Engineer: The target is the CipC protein from Mucorineae: MGLFDKFSEQHGEVQNTAHEHKGHLSHELIAGAASFEAIKAYNKHCEENGKPVDHGTAKALLAGFAGMALDKLIETKGLDFIDKQKAKRHAEDEVKQYYEEEH

The starting nanobody, numbered sequentially like the target, is: QVQLVESGGGLVQAGGSLRLSCVVSGSDFDSDFVGWYRQAPGKQRELVAAISPDGGTAYVDSVKGRFTISKDNAKKTVYLQMNSLKPEDTADYFCNLVPFADIGSDVWGQGTQVTVSS

Analyst: Every structure and binding outcome here is a computational prediction, and none comes from an assay.

Engineer: The first variant combines p.Ser31Tyr in CDR1 with p.Ile103Met, p.Gly104Trp and p.Ser105Trp in CDR3. What do they replace?

Analyst: Ile103 rests against the target's Phe65, Met68 and Lys72, Gly104 makes a backbone hydrogen bond to target Lys44, and both serines are peripheral. Predicted affinity is lower. No reliable placement emerges, so the cause is unclear, though three new aromatic side chains may crowd the loops.

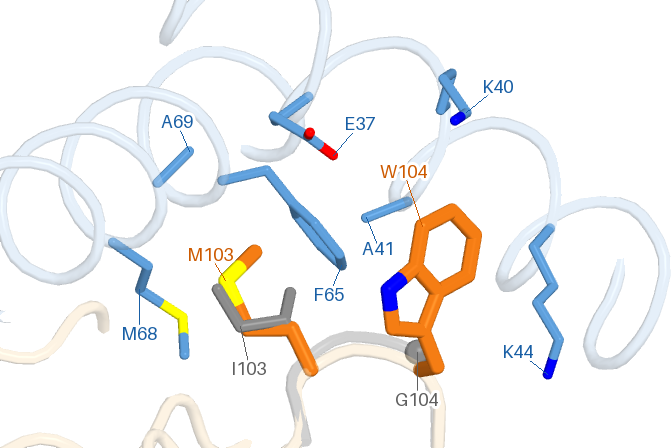
Edits p.Ile103Met and p.Gly104Trp near target Lys44, Phe65 and Met68, with old side chains gray, new ones orange and target residues blue. Dashes in these pictures mark polar contacts in a single prediction; only those that persist from model to model count as bonds in the text.

Engineer: What about p.Pro53Glu and p.Ala58Leu in CDR2, with p.Val98Thr and p.Gly104Asp?

Analyst: Pro53 lies against target Met68 and Val98 against target Phe65. Ala58 grazes the surface, and Gly104 has its backbone bond. The variant is expected to be a much weaker binder, with no dependable pose. Making two hydrophobic contact residues polar could be responsible.

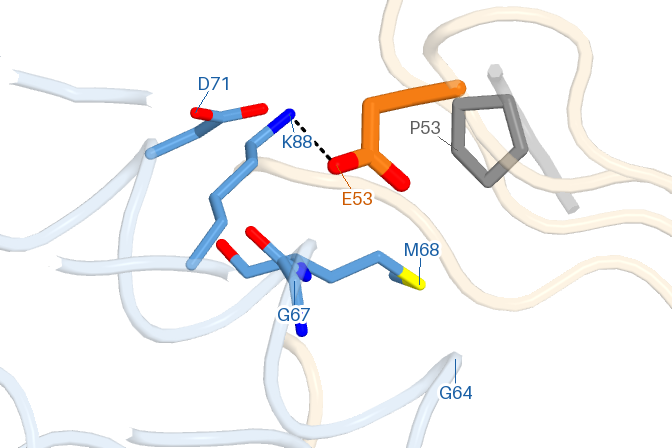
Edit p.Pro53Glu beside target Met68, Asp71 and Lys88.

Engineer: And p.Phe100Asp alone?

Analyst: Phe100, in CDR3, leans on the target's Asp71 and Lys72 and hydrogen-bonds to Lys72 through its backbone. The calculation strongly disfavors the edit and cannot settle on a complex. The new carboxylate is probably repelled by target Asp71 and Glu75.

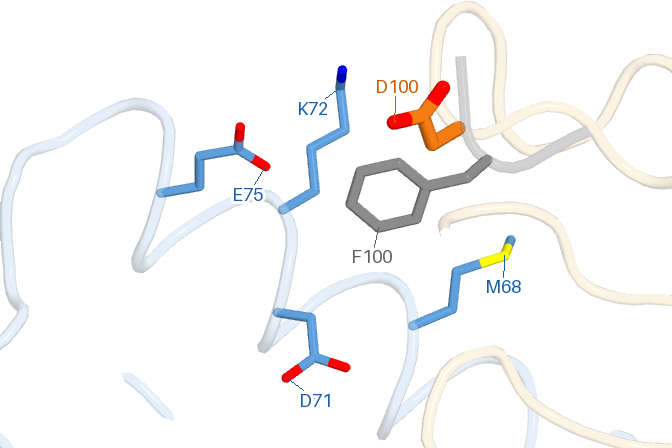
Edit p.Phe100Asp beside target Asp71, Lys72 and Glu75.

Engineer: How do p.Phe33Met, p.Ala50Asn, p.Asn96Gln and p.Ile103Thr fare together?

Analyst: Phe33, in CDR1, covers target Leu61, Gly64 and Met68, adjoining the patch under Ile103. Ala50 and Asn96 make only glancing contact. The modelled interaction gets much weaker, and the binder's position is uncertain. Poorer cover of that hydrophobic patch is plausible, but no single edit can be blamed.

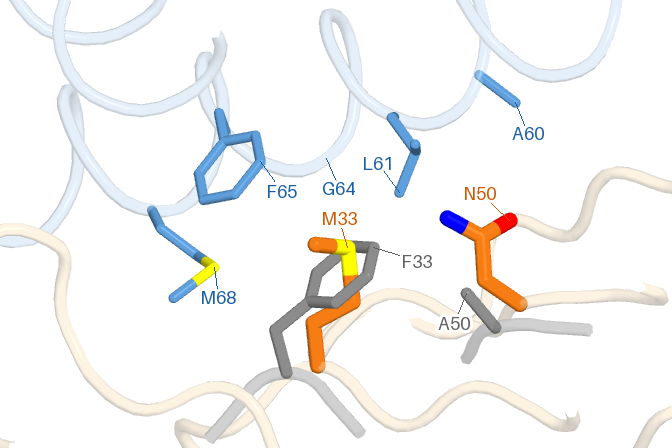
Edits p.Phe33Met and p.Ala50Asn near target Leu61, Phe65 and Met68.

Engineer: What does p.Phe100Arg do?

Analyst: It replaces the ring lying on target Asp71 and Lys72. The variant is predicted to bind far better and becomes the incumbent. Arg100 forms a salt bridge with target Glu75 while lying along Met68 and Lys72, and binder Ile103 shifts from Lys72 to Ala41. Given the aspartate result, this acidic spot seems to reward positive charge.

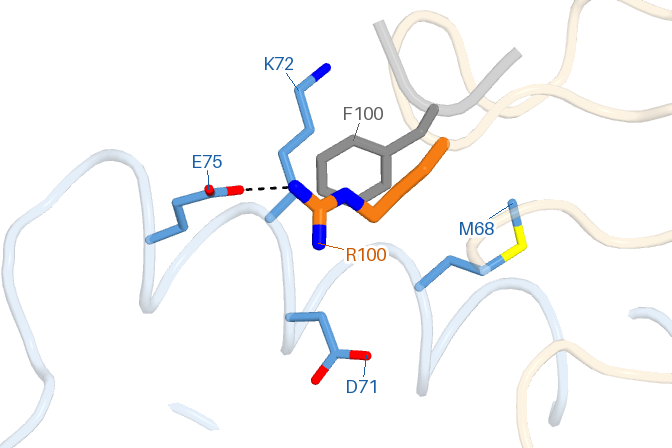
Edit p.Phe100Arg beside target Met68, Lys72 and Glu75.

Engineer: With Arg100 in place, what about p.Ile103Leu?

Analyst: Ile103 now sits among the target's Ala41, Phe65, Met68 and Ala69. Predicted affinity is much lower. Leucine keeps three of those partners but misses Phe65, and binder Ser105 loses a hydrogen bond to target Lys44. In this setting, isoleucine's branching may be what keeps Phe65 well covered.

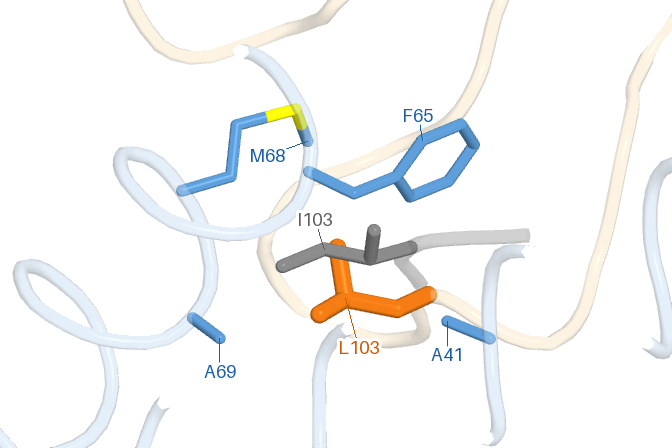
Edit p.Ile103Leu among target Ala41, Phe65, Met68 and Ala69.

Engineer: Next are p.Ser31Asn and p.Phe33Leu, both in CDR1.

Analyst: Ser31 just brushes target Met68, while Phe33 spans Leu61, Gly64 and Met68. The calculation favors the pair, and both carry forward. Asn31 stays peripheral, but Leu33 contacts target Phe65 and Met68. Binder Tyr59 and Asp61 gain backbone hydrogen bonds to target Thr57 and Asp54, respectively. The smaller leucine may let the binder sit more snugly, although it is not tried alone.

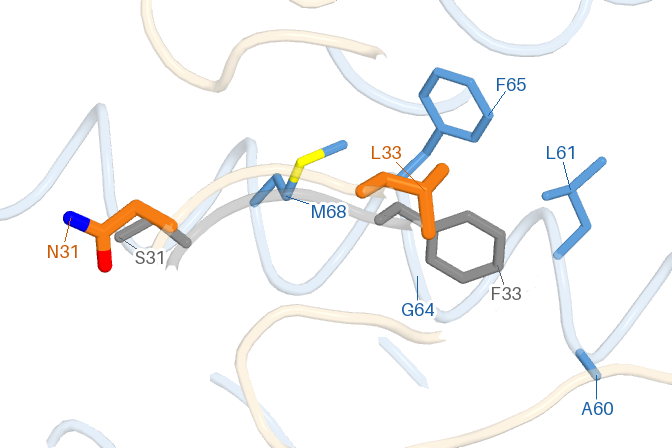
Edits p.Phe33Leu and p.Ser31Asn near target Leu61, Phe65 and Met68.

Engineer: Then p.Leu33Tyr with p.Asp54Gln?

Analyst: Leu33 holds target Phe65 and Met68. The binder's Asp54, in CDR2, pairs with target Lys88 despite the nearby acids Asp71 and Glu92. This variant is predicted to bind far worse, without a credible pose. Tyrosine may be too large and polar for the patch, and glutamine cannot keep the salt bridge.

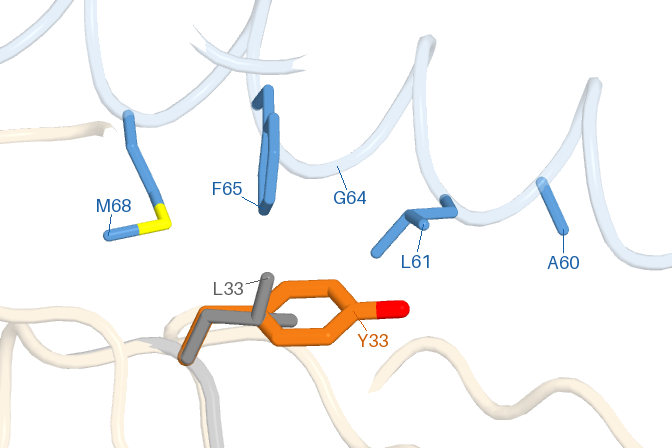
Edit p.Leu33Tyr near target Leu61, Phe65 and Met68.

Engineer: What happens with p.Asn31Lys, p.Arg100Phe, p.Ile103Leu and p.Gly104Arg?

Analyst: Asn31 hardly reaches the target, Arg100 pairs with its Glu75, Ile103 contacts its Ala41, Met68 and Ala69, and Gly104 bonds to its Lys44. The variant is expected to be a stronger binder and becomes the incumbent.

Lys31 takes over the Glu75 salt bridge, while Phe100 lies across target Asp71, Lys72 and Glu75. Leu103 contacts Met68 and Ala69, and Arg104 rests on Ala41 and Lys44, despite the like charge of target Lys40. Leucine may be tolerable now because binder Leu33 covers Phe65, but the individual contributions cannot be separated.

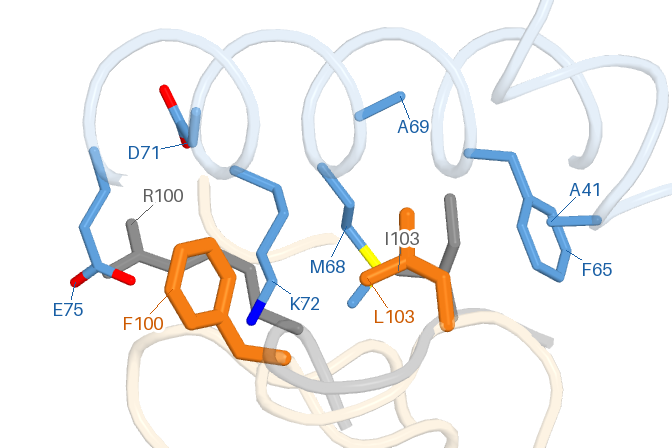
Edits p.Ile103Leu and p.Arg100Phe near target Met68, Ala69, Lys72 and Glu75.

Engineer: From there, what about p.Pro53Gln, p.Phe100Val, p.Ala101Val and p.Asp106Leu?

Analyst: Pro53 contacts target Met68, Phe100 and Ala101 both make backbone bonds to target Lys72, and Asp106 hydrogen-bonds to target Asn49. The modelled interaction gets much weaker. Both valines only skim Lys72, Gln53 trades Met68 for a bond to the backbone of target Gly67, and Leu106 meets Glu48 instead of Asn49. The combined losses probably outweigh the new contacts.

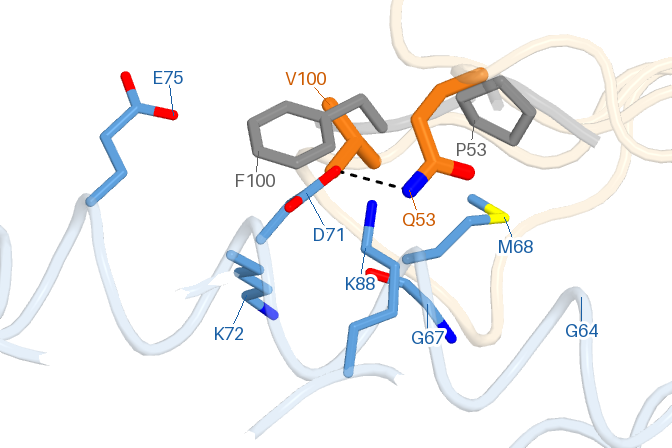
Edits p.Phe100Val and p.Pro53Gln near target Gly67, Met68 and Lys72.

Engineer: And p.Phe100Gly by itself?

Analyst: That removes the ring from target Asp71, Lys72 and Glu75. Predicted affinity is about the same, and the incumbent stays. Gly100 makes little contact, but binder Val98 reaches target Met68, and Leu33 moves from Phe65 to Leu61 and Gly64. The ring seems dispensable here, perhaps because Lys31 serves Glu75 and the neighbors adjust.

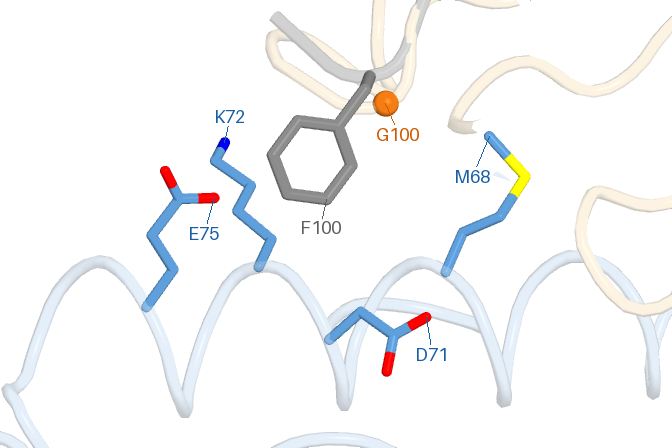
Edit p.Phe100Gly beside target Asp71, Lys72 and Glu75.

Engineer: What of p.Phe100Arg with p.Leu103Gln?

Analyst: Phe100 covers the same three residues, and Leu103 sits on target Met68 and Ala69. The pair is strongly disfavored by the calculation. Arg100 again pairs with target Glu75, but Gln103 finds no lasting partner, and binder Ala101 loses its bond to Lys72. Since arginine helps earlier, the likelier cause is a polar amide at a hydrophobic site.

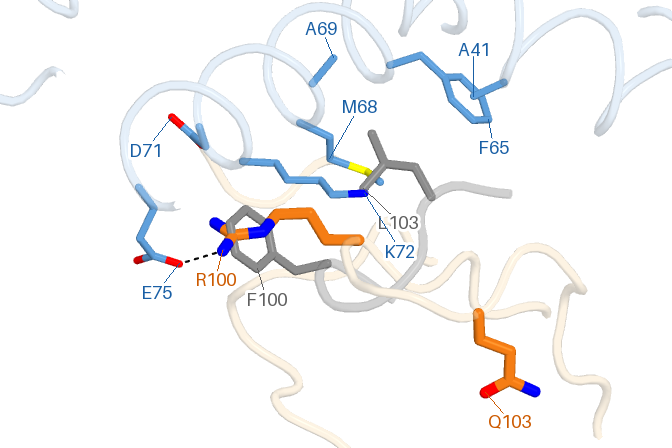
Edits p.Phe100Arg and p.Leu103Gln near target Met68, Ala69 and Glu75.

Engineer: How about p.Asn96Thr and p.Arg104Trp?

Analyst: Asn96 lightly touches target His45 and Asn49, and Arg104 lies on Ala41 and Lys44, near Lys40. The variant is predicted to bind worse. Thr96 drops out of contact, yet Trp104 rests against Lys40, Ala41 and Lys44, and the binder gains hydrogen bonds to His45 and Asn49 elsewhere. These contacts do not explain the decline.

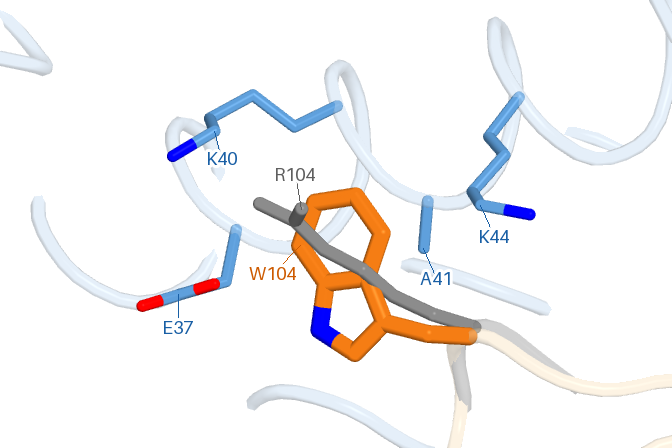
Edit p.Arg104Trp beside target Lys40, Ala41 and Lys44.

Engineer: And p.Ala50Val, p.Phe100Trp, p.Ala101Ile and p.Asp106Glu?

Analyst: Ala50 grazes target Leu61, Phe100 and Ala101 hold target Lys72, and Asp106 bonds to target Asn49. This is expected to be a weaker binder. Val50 stays marginal, Trp100 adds target Met68 and Glu106 adds His45. However, both backbone bonds to Lys72 disappear, as do the salt bridges from binder Lys31 and Asp54. Extra bulk may displace those polar contacts.

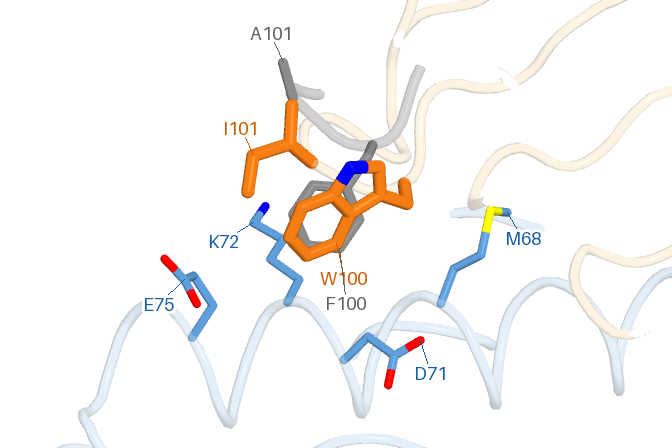
Edits p.Phe100Trp and p.Ala101Ile near target Met68, Lys72 and Glu75.

Engineer: What does p.Asp32Leu do in CDR1?

Analyst: Asp32 makes only faint contact with target Met68. Predicted affinity is far lower, and no trustworthy pose remains. So little contact cannot account for that, but the aspartate may help shape the loop carrying Lys31 and Leu33.

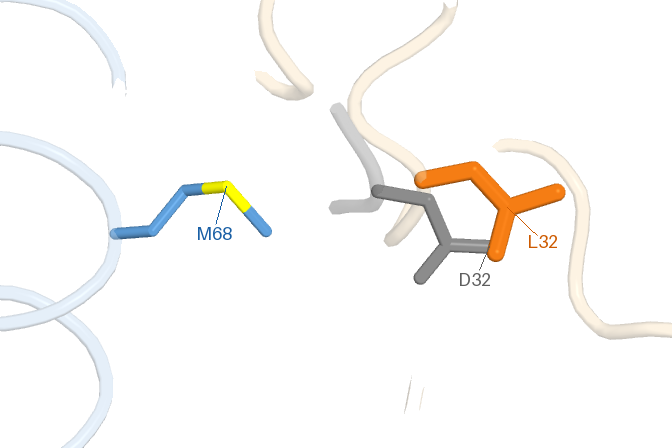
Edit p.Asp32Leu near target Met68.

Engineer: And p.Asp32Leu together with p.Thr57Glu?

Analyst: The binder's Thr57, in CDR2, just brushes target Ala60, as Asp32 does Met68. The modelled interaction gets much weaker, again with uncertain placement. Leu32 alone does as much, so this shows only that glutamate does not rescue it.

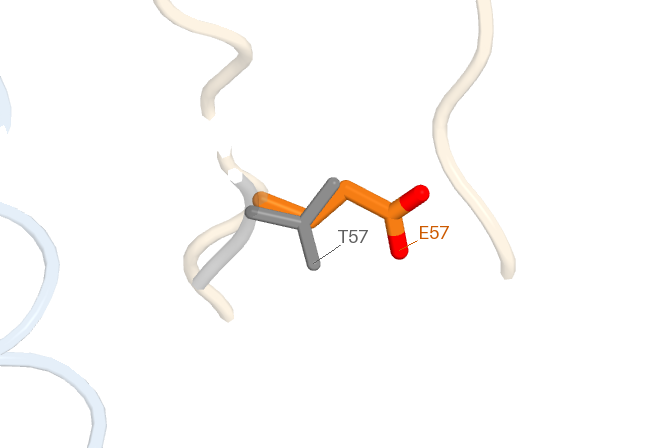
Edit p.Thr57Glu, with no target residue near enough to be drawn.

Engineer: What about p.Arg104Tyr?

Analyst: Arg104 contacts target Ala41 and Lys44, with Lys40's positive charge close by. The variant is predicted to bind about equally well, so arginine stays. Tyr104 lies against all three, hydrogen-bonds to target Glu37 and makes a backbone bond to Lys44. The added contacts bring no clear gain, which suggests a permissive position.

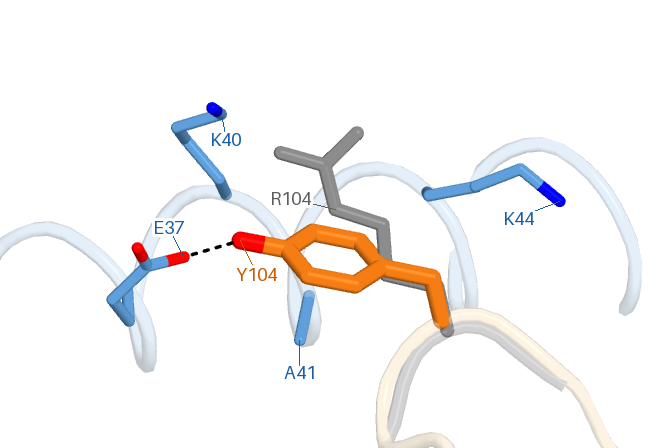
Edit p.Arg104Tyr beside target Glu37, Lys40, Ala41 and Lys44.

Engineer: How do p.Asp54Gly, p.Phe100Tyr, p.Arg104Thr and p.Asp106Ser fare?

Analyst: Binder Asp54 pairs with target Lys88, Phe100 spans Asp71, Lys72 and Glu75, Arg104 lies on Ala41 and Lys44, and Asp106 bonds to Asn49 near Glu48. Predicted affinity is essentially unchanged, and the incumbent stands. Gly54 gives up the salt bridge, while Tyr100 adds hydrogen bonds to target Glu75 and the neighboring backbone. Thr104 keeps Ala41, and Ser106 keeps Asn49. New bonds and fewer like-charge encounters may offset the loss.

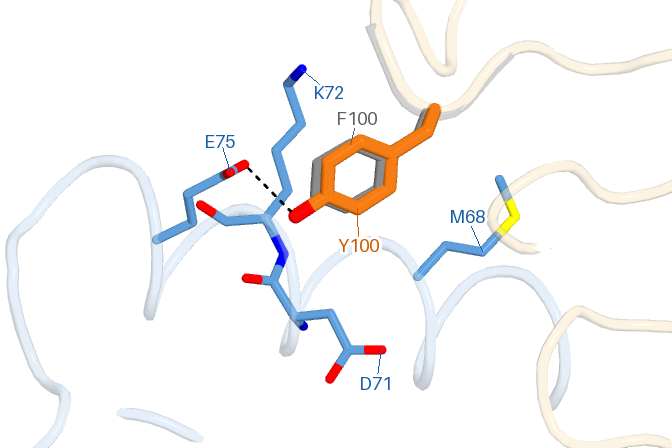
Edit p.Phe100Tyr beside target Asp71, Lys72 and Glu75.

Engineer: Which design is best overall?

Analyst: The incumbent carries p.Ser31Lys, p.Phe33Leu, p.Ile103Leu and p.Gly104Arg relative to the start. It is predicted to bind far better, with a confidently modelled interface: QVQLVESGGGLVQAGGSLRLSCVVSGSDFDKDLVGWYRQAPGKQRELVAAISPDGGTAYVDSVKGRFTISKDNAKKTVYLQMNSLKPEDTADYFCNLVPFADLRSDVWGQGTQVTVSS

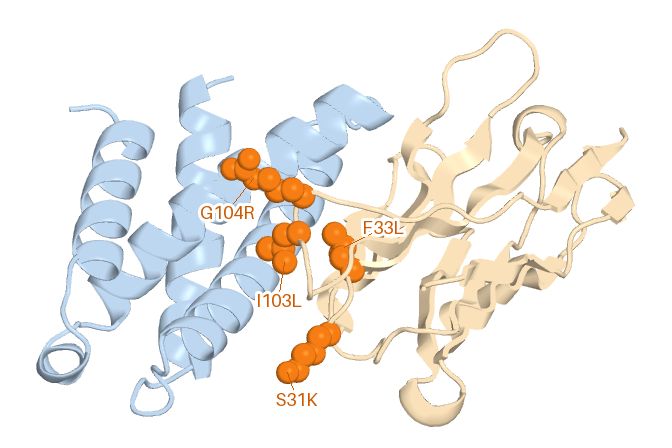
The final complex, with the target pale blue, the binder pale orange and side chains that differ from the start as orange spheres.

Engineer: What does this target want from a binder?

Analyst: The predictions favor hydrophobic cover over the target's Phe65, Met68 and Ala69, supplied by binder Leu33, Pro53, Val98 and Leu103. They also favor a positive charge reaching target Glu75, from either Arg100 or Lys31. With Lys31 present, position 100 can be aromatic or even glycine. The favored designs keep Ala101 against target Lys72, and Tyr37, Asp106 and Trp108 around target His45 and Asn49. Position 104 accepts arginine or tyrosine, and the salt bridge to target Lys88 appears replaceable.

The calculation disfavors aspartate at 100, leucine at 32, and combinations that put polar side chains at 33, 53, 98 or 103, though those positions are never isolated in that way. Even exchanging isoleucine for leucine at 103 appears to depend on the neighbors, and added contacts do not by themselves raise predicted affinity.